Target, a glutaredoxin-like protein from Sauria: MTENRTMIFCFLSRTVQLASASSLLGRLLCSASTNKPVLTLFTKVKKPCPLCDEAKEALEPYKRRFILQEVDITLPENSAWYHKYKYDIPVFHLNGRFLMKHQVDIQKFEDQLTKLEMHNDGNH

Starting nanobody, numbered sequentially rather than by an antibody scheme: QVQLVESGGGLVQAGGSLRLSCAASESLSSFLAMGWFRQAPGPEREFVATIFLLTGSTYYRNSVKGRFTISRDNAKNTVYLQMNNMKPEDTAVYYCAASTGGDVTRPDGYDYWGQGTQVTVSS

Modelled complex:
Amino acid sequence: MTENRTMIFCFLSRTVQLASASSLLGRLLCSASTNKPVLTLFTKVKKPCPLCDEAKEALEPYKRRFILQEVDITLPENSAWYHKYKYDIPVFHLNGRFLMKHQVDIQKFEDQLTKLEMHNDGNH
Amino acid sequence: QVQLVESGGGLVQAGGSLRLSCAASESLSSFLAMGWFRQAPGPEREFVATIFLLTGSTYYRNSVKGRFTISRDNAKNTVYLQMNNMKPEDTAVYYCAASTGGDVTRPDGYDYWGQGTQVTVSS
Repeated sequence: MTENRTMIFCFLSRTVQLASASSLLGRLLCSASTNKPVLTLFTKVKKPCPLCDEAKEALEPYKRRFILQEVDITLPENSAWYHKYKYDIPVFHLNGRFLMKHQVDIQKFEDQLTKLEMHNDGNH
Repeated sequence: QVQLVESGGGLVQAGGSLRLSCAASESLSSFLAMGWFRQAPGPEREFVATIFLLTGSTYYRNSVKGRFTISRDNAKNTVYLQMNNMKPEDTAVYYCAASTGGDVTRPDGYDYWGQGTQVTVSS
């Protein structure tokens, strides 16, 4: 289980280095992990979204390999995203680039995730 | 209308530190991510670091990982690049950029750019 190693490192780092710092900063450092892929999900949080729920379930086996960034397009600060995606949610971007919408394409997601994970010294 | 203004560049000795700032004319919540690129003599801007503005997740070029730290202050609409243990190969013009979508490690993934600030590392 790779999950346990990540949680152990986060706790040890938090207790040793950031005891006086905000718990939010400590959690961002532990959960954000440098260079871990970011999956952005554009959604509506306040309303039922069965497709969004199905998407999160489909992505659950991969949750340790990416950071989920949820964007509620109905919030006033996200109005540009509302106008862009209001008929298309859920919409997914991976490391900023549009990837898929409506339903999760697991094969496409895993292929792109693997490519990002293999991109260590070859990032040009 | 989006404007990005870099500051904090200058001359620094090898092994020294500099902190770059990038002030945005809008709330940082207008962007998906903000990042830093640099250009040494040559035509291409090289990816340095990016921060995803809702989660605080960061992404670094491998050669600067552990030495550079990107951060933000939402109240000031500002993103920072703390550069420690600087080396002569870090000498470049540093550009701040903001993205509303696109590959955050590539220049064409960014919609708005600053004018750049010179960073020179002497040995």

All structures here are computational predictions, and each outcome is calculated from the modelled interface, not measured.

## Step 1: Phe52→Leu

Phe52→Leu, in the binder's CDR2 loop, is predicted to be very harmful. In the starting design, the phenylalanine ring rests against the target's Val38 and Asn95. With leucine there, the binder cannot be placed on the target with confidence, so there are no new contacts to compare. Leucine is still hydrophobic, which suggests that the site depends on the ring's size or flat shape as well. The starting design remains the template.

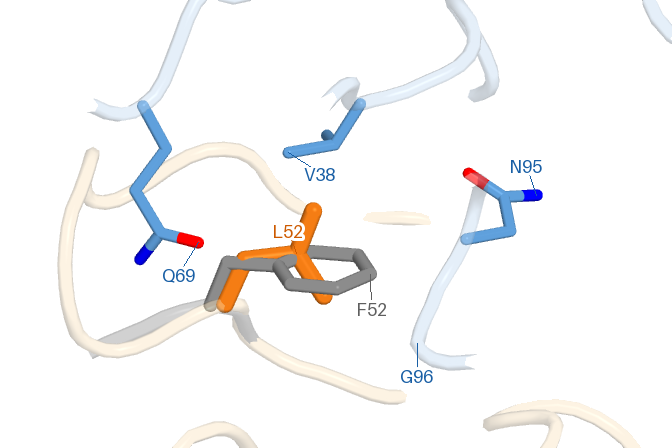
Phe52→Leu, with the variant overlaid on the earlier pose, showing the old side chain in gray, the new one in orange, and target residues Val38, Gln69, Asn95 and Gly96 in blue. Only one of the repeated predictions is pictured each time, with dashes for its possible hydrogen bonds; the text follows the consensus of the predictions, so the two can differ.

## Step 2: Tyr59→Gln

Further along CDR2, Tyr59→Gln is expected to help a great deal. The tyrosine simply lies against the target's Asn35. Glutamine keeps that contact and adds hydrogen bonds to the target's Asn95 and to the backbone of its Lys36.

These target residues sit in loops that offer polar groups. A flexible side chain ending in an amide, which can both donate and accept hydrogen bonds, seems well suited to bridging them. Gln59 becomes part of the template.

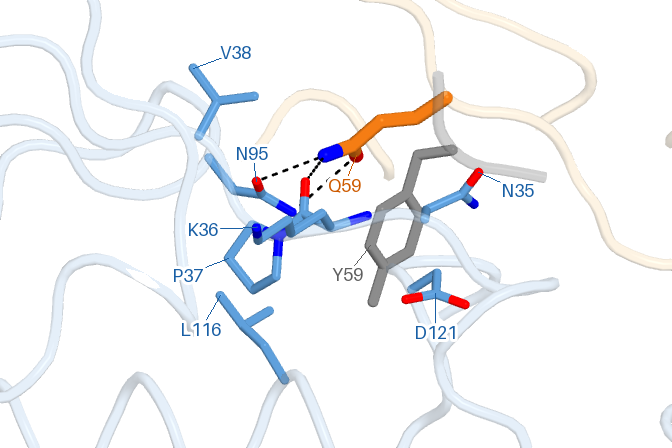
Tyr59→Gln among target residues including Asn35, Lys36, Pro37 and Asn95.

## Step 3: Leu32→His

The CDR1 substitution Leu32→His is expected to hurt badly. Leucine sits against the target's Trp81 and Gly96. Histidine retains both, extends its packing to Thr40, Phe42 and His93, and hydrogen bonds with Thr40 and His93. The binder's Ser29 also comes into contact with the target's Glu77.

These added contacts do not explain the result. One possibility is that fitting a rigid, polar ring into this largely aromatic patch costs more than the new bonds return. The template keeps Leu32.

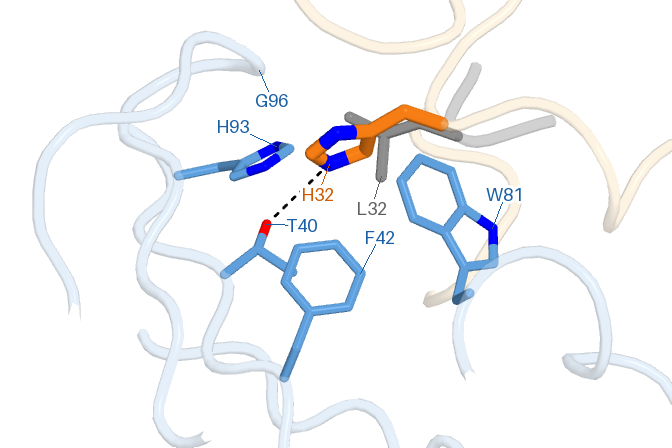
Leu32→His beside the target's Thr40, Phe42, Trp81, His93 and Gly96.

## Step 4: Gly102→Leu

In CDR3, Gly102→Leu is predicted to be severely harmful. The glycine makes main-chain hydrogen bonds with the backbone of the target's Gly96 and Arg97, whereas the leucine variant yields no reliable model of the complex. Backbone pairing brings chains close together, and a bulky side chain may obstruct that approach or disfavor the loop shape it needs. Gly102 stays.

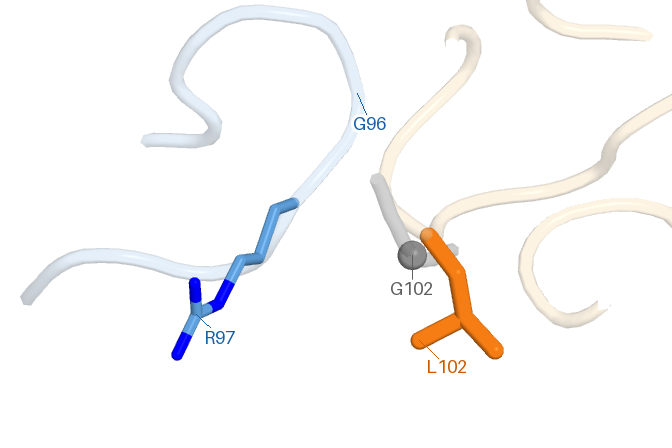
Gly102→Leu next to the target's Gly96 and Arg97.

## Step 5: Phe52→Pro

Phe52→Pro is expected to hurt greatly. In the current template, this CDR2 ring touches the target's Val38, Gln69 and Asn95. With proline, the binder's position becomes uncertain. Proline offers much less packing surface, restricts the backbone and lacks an amide hydrogen, so it could disturb both the contact and the loop behind it. The template is unchanged.

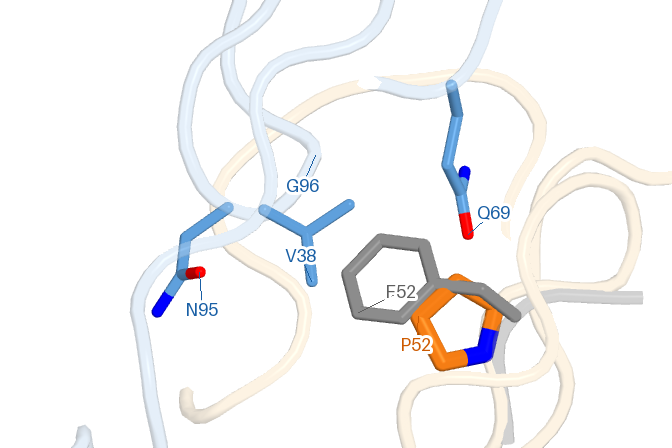
Phe52→Pro, superimposed on the earlier pose, with the target's Val38, Gln69, Asn95 and Gly96.

## Step 6: Phe52→Asp

At the same position, Phe52→Asp is predicted to be highly harmful. The ring's packing against the target's Val38, Gln69 and Asn95 gives way to a complex too uncertain to interpret. Aspartate is short and negatively charged, and it probably makes a poor partner for the nonpolar Val38, since covering a carboxylate means stripping away its water. Phe52 is retained.

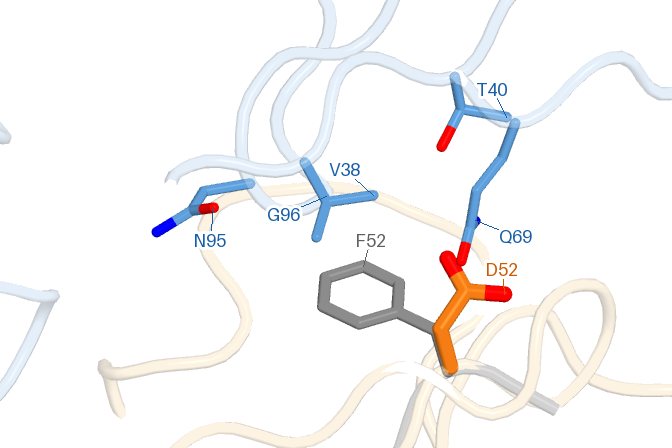
Phe52→Asp, laid over the earlier pose, near the target's Val38, Thr40, Gln69 and Asn95.

## Step 7: Phe52→Tyr

Phe52→Tyr, which adds a hydroxyl to the ring, is expected to hurt substantially. Where phenylalanine meets the target's Val38, Gln69 and Asn95, tyrosine gives no trustworthy arrangement of the two proteins. An aromatic ring alone is apparently not enough. The site may lack room or a bonding partner for the hydroxyl, though there are no dependable contacts to confirm this. The template again keeps phenylalanine.

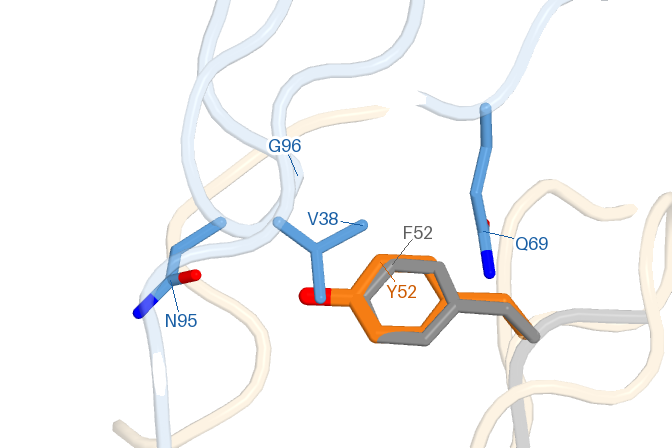
Phe52→Tyr with the target's Val38, Gln69, Asn95 and Gly96.

## Step 8: Ser57→Leu

Ser57→Leu, in CDR2, is predicted to be helpful. Serine only grazes the target's Val38, Ile67 and Gln69, while leucine packs against a nonpolar group formed by Ala32, Val38 and Ile67.

The binder also shifts on the target. Its Thr58 gains hydrogen bonds to the backbone of the target's Ala32 and Thr34. Meanwhile, the target's Asn35 loses its packing with the binder's Gln59 and its hydrogen bond to the backbone of Tyr60. The benefit could come from the hydrophobic contact, the new backbone pairing or both. Leu57 joins Gln59 in the template.

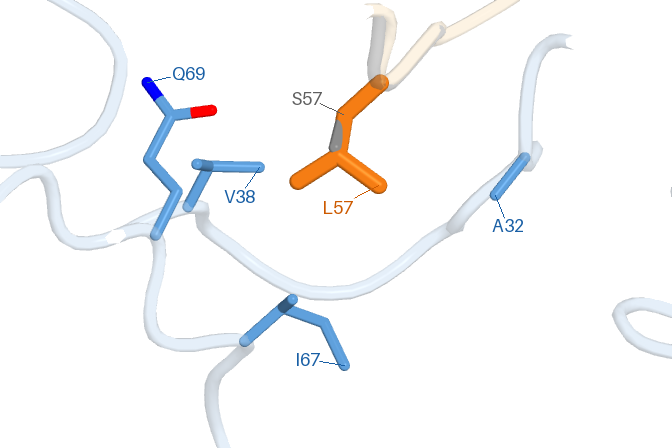
Ser57→Leu, with the old binder overlaid on the new pose, beside the target's Ala32, Val38, Ile67 and Gln69.

## Step 9: Gln59→His

The CDR2 substitution Gln59→His is expected to hurt considerably. Histidine preserves the hydrogen bond to the backbone of the target's Lys36 and lies against Asn35, but the bond to Asn95 disappears. Nearby, the binder's Tyr60 regains its backbone bond to the target's Asn35, while Leu57 and Thr58 lose their hold on the target's Ala32.

Neither tyrosine nor histidine at position 59 bonds to Asn95, and both fare much worse than glutamine. That link is therefore a likely source of glutamine's advantage. Gln59 is kept.

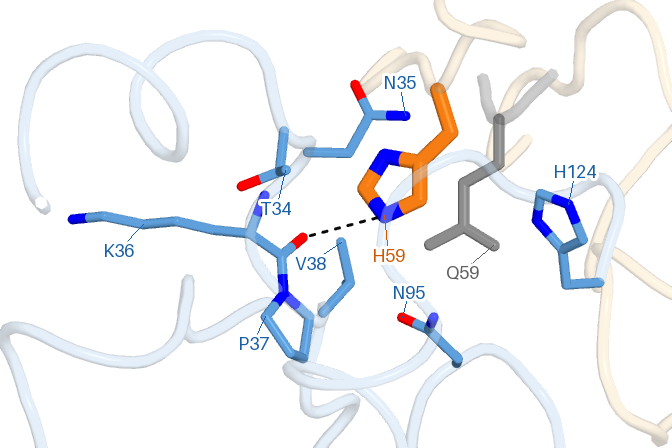
Gln59→His amid target residues including Thr34, Asn35, Lys36 and Asn95.

## Step 10: Gly102→Glu

Gly102→Glu, in CDR3, is predicted to be strongly harmful. Glycine pairs with the main chain of the target's Gly96 and Arg97. Glutamate could in principle form a salt bridge with that arginine, but the variant has no convincing docked position. Since a nonpolar and an acidic side chain both fare poorly, the likely requirement is glycine's small size or backbone freedom. The template does not change.

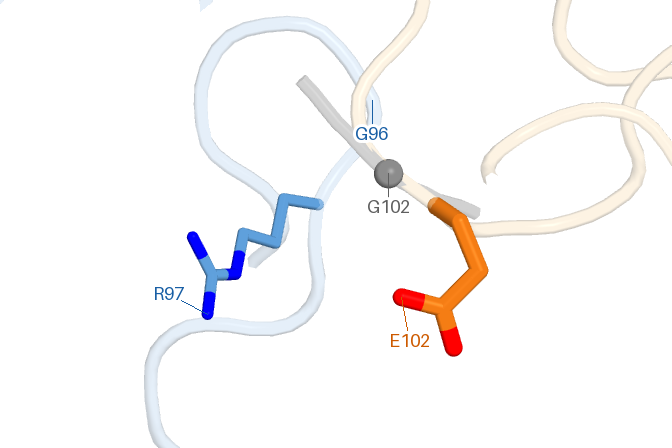
Gly102→Glu alongside the target's Gly96 and Arg97.

## Step 11: Thr55→Gly

Removing a CDR2 side chain through Thr55→Gly is expected to help. Threonine packs against the target's Gln69 and hydrogen bonds to it, while glycine hardly reaches it. Elsewhere, the binder's Leu57 gains contact with the target's Thr34, and the binder's Arg106 no longer sits close to the target's Arg97.

The local loss of contact cannot itself explain the gain. Glycine may let the loop settle more comfortably, and separating the positively charged arginines may ease repulsion. The template now carries Gly55, Leu57 and Gln59.

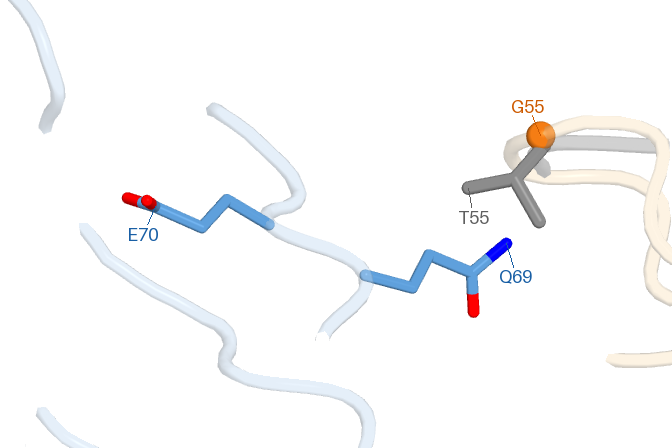
Thr55→Gly near the target's Gln69 and Glu70.

## Step 12: Leu57→Ser

Leu57→Ser restores the original CDR2 residue and is predicted to be helpful. Leucine's packing with the target's Ala32, Thr34, Val38 and Ile67 shrinks to a light touch on Val38 and Ile67, and the binder's Thr58 loses its bonds to the target backbone. In exchange, the binder's Gln59 and Tyr60 recover their contacts with the target's Asn35, and framework residue Phe47 pairs backbone to backbone with the target's His124.

This reverses step 8, yet each direction improves on its own template. The sequence background differs only at position 55, so Gly55 may change which arrangement suits the loop. Ser57 is carried forward with Gly55 and Gln59.

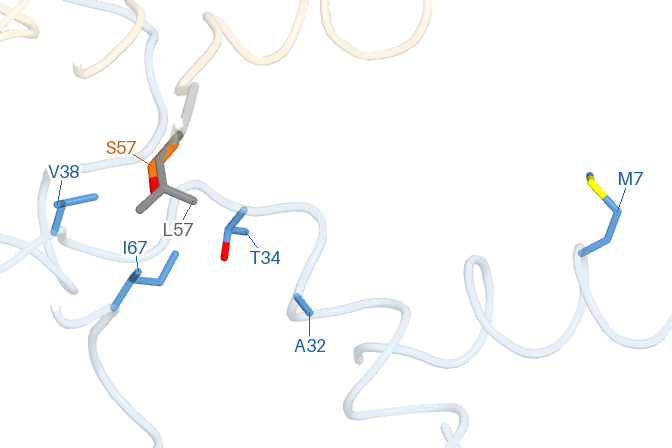
Leu57→Ser with target residues including Ala32, Thr34, Val38 and Ile67.

## Step 13: Gly55→Pro

In CDR2, Gly55→Pro is expected to hurt. Proline rests against the target's Gln69, which glycine only brushes, but other contacts are lost. The binder's Leu54 leaves the target's Phe42, its Arg61 leaves Gly122, and its Phe47 no longer bonds to the backbone of His124.

Both threonine and proline touch Gln69 more than glycine does, and both do worse. Flexibility at this position thus appears more valuable than direct contact. Gly55 stays in the template.

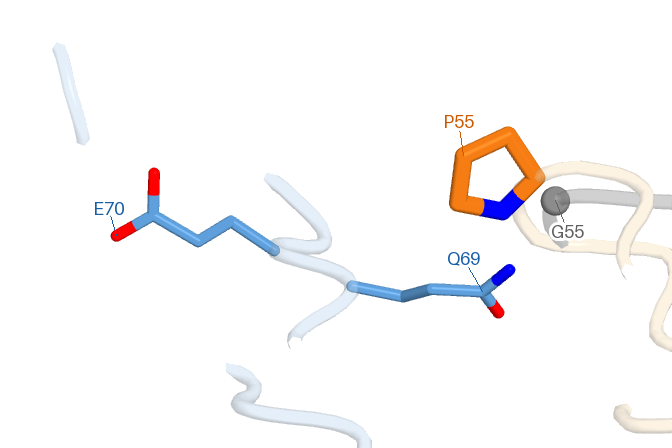
Gly55→Pro beside the target's Gln69 and Glu70.

## Step 14: Phe52→Leu

Tried now with Gly55 and Gln59 in place, Phe52→Leu is predicted to be very harmful. Phenylalanine still lies against the target's Val38 and Asn95, and leucine leaves the binder's placement unresolved, as in step 1. The gains elsewhere in CDR2 do not seem to make the ring dispensable, and the template keeps it.

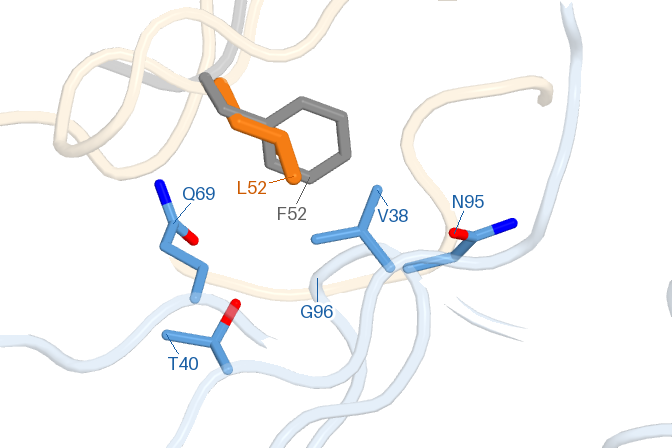
Phe52→Leu among the target's Val38, Thr40, Gln69, Asn95 and Gly96.

## Step 15: Leu32→Gln

Leu32→Gln, in CDR1, is predicted to be harmless, with no clear benefit. Leucine contacts the target's Phe42, Trp81, His93 and Gly96. Glutamine keeps the packing with Trp81 and Gly96 and forms hydrogen bonds to His93 and the Gly96 backbone. The binder's Ser29 gains packing with the target's Glu77, but Phe47 and Arg61 part from the target's Gly122, and Phe47 loses its bond to His124.

Gains and losses seem to cancel. Because a polar side chain is tolerated here, histidine's poor showing on an earlier template may reflect its shape more than its polarity. Leu32 remains.

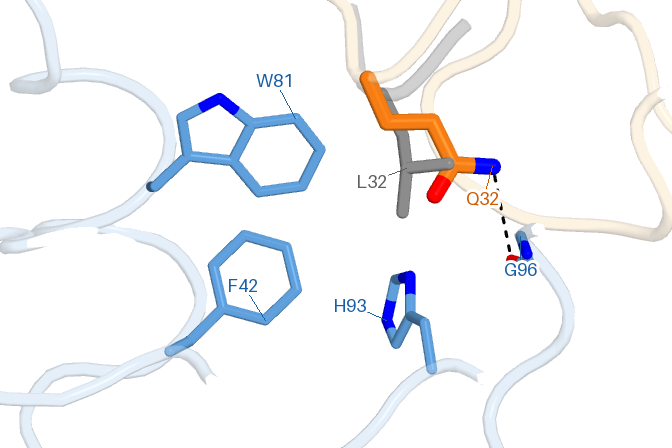
Leu32→Gln next to the target's Phe42, Trp81, His93 and Gly96.

## Step 16: Thr100→Ile

The CDR3 substitution Thr100→Ile is expected neither to help nor to hurt appreciably. Both residues hydrogen bond to the target's Lys84 through their backbone, which probably explains why exchanging one branched side chain for another matters little. The bond between the binder's Phe47 and the target's His124 is lost without an evident net cost. The template retains Thr100.

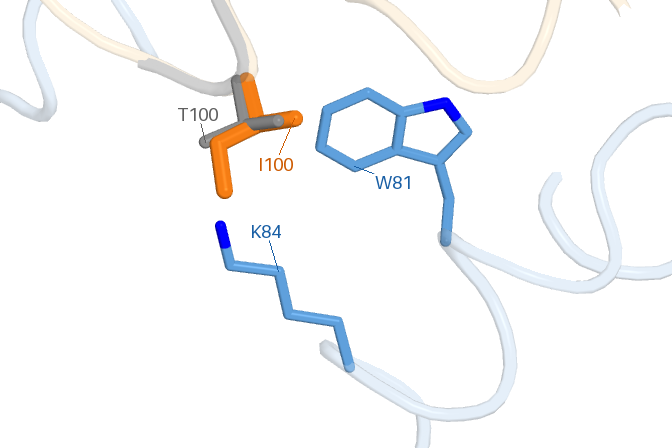
Thr100→Ile near the target's Trp81 and Lys84.

## The resulting design

The best design is the template from step 12, which differs from the start by Thr55→Gly + Tyr59→Gln. Together these substitutions are expected to help greatly, and the interface is modelled with confidence.

Final sequence: QVQLVESGGGLVQAGGSLRLSCAASESLSSFLAMGWFRQAPGPEREFVATIFLLGGSTQYRNSVKGRFTISRDNAKNTVYLQMNNMKPEDTAVYYCAASTGGDVTRPDGYDYWGQGTQVTVSS

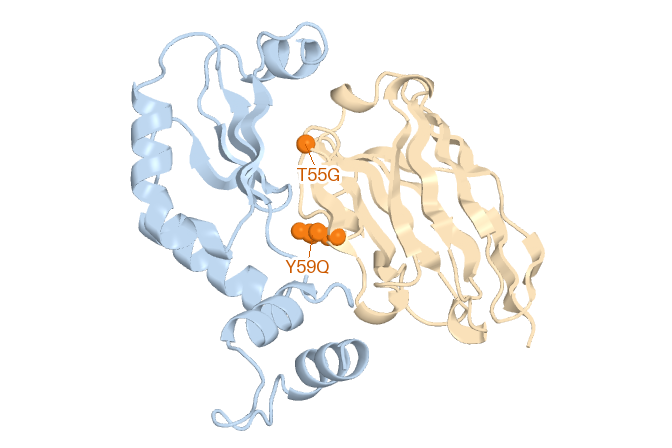
The whole final complex, with the target in pale blue, the binder in pale orange, and the changed residues, Gly55 and Gln59, as orange spheres.

## What this target wants

The predictions favor a binder that engages the target's Asn95 to Arg97 segment from several sides. In CDR2, they call for phenylalanine at position 52, against the target's Val38 and Asn95, and glutamine at 59, bridging Asn95 and the Lys36 backbone. In CDR3, glycine at 102 pairs with the main chain of the target's Gly96 and Arg97. The binder's Val104 does likewise with Asn95, though it is never varied.

Around this core, the binder's Leu32 and the untested Leu54 cover the target's aromatic patch at Phe42 and Trp81, with glutamine an acceptable alternative at 32. Glycine is preferred at binder position 55, and once it is present, serine is favored over leucine at 57. Position 100 acts through its backbone and accepts either threonine or isoleucine.

The predictions argue against replacing the binder's Phe52, even with leucine or tyrosine, and against adding a side chain at 102. They also disfavor histidine at 32, histidine or tyrosine at 59, and proline or threonine at 55. Extra contacts at one residue are a poor guide here unless the rest of the modelled interface also benefits.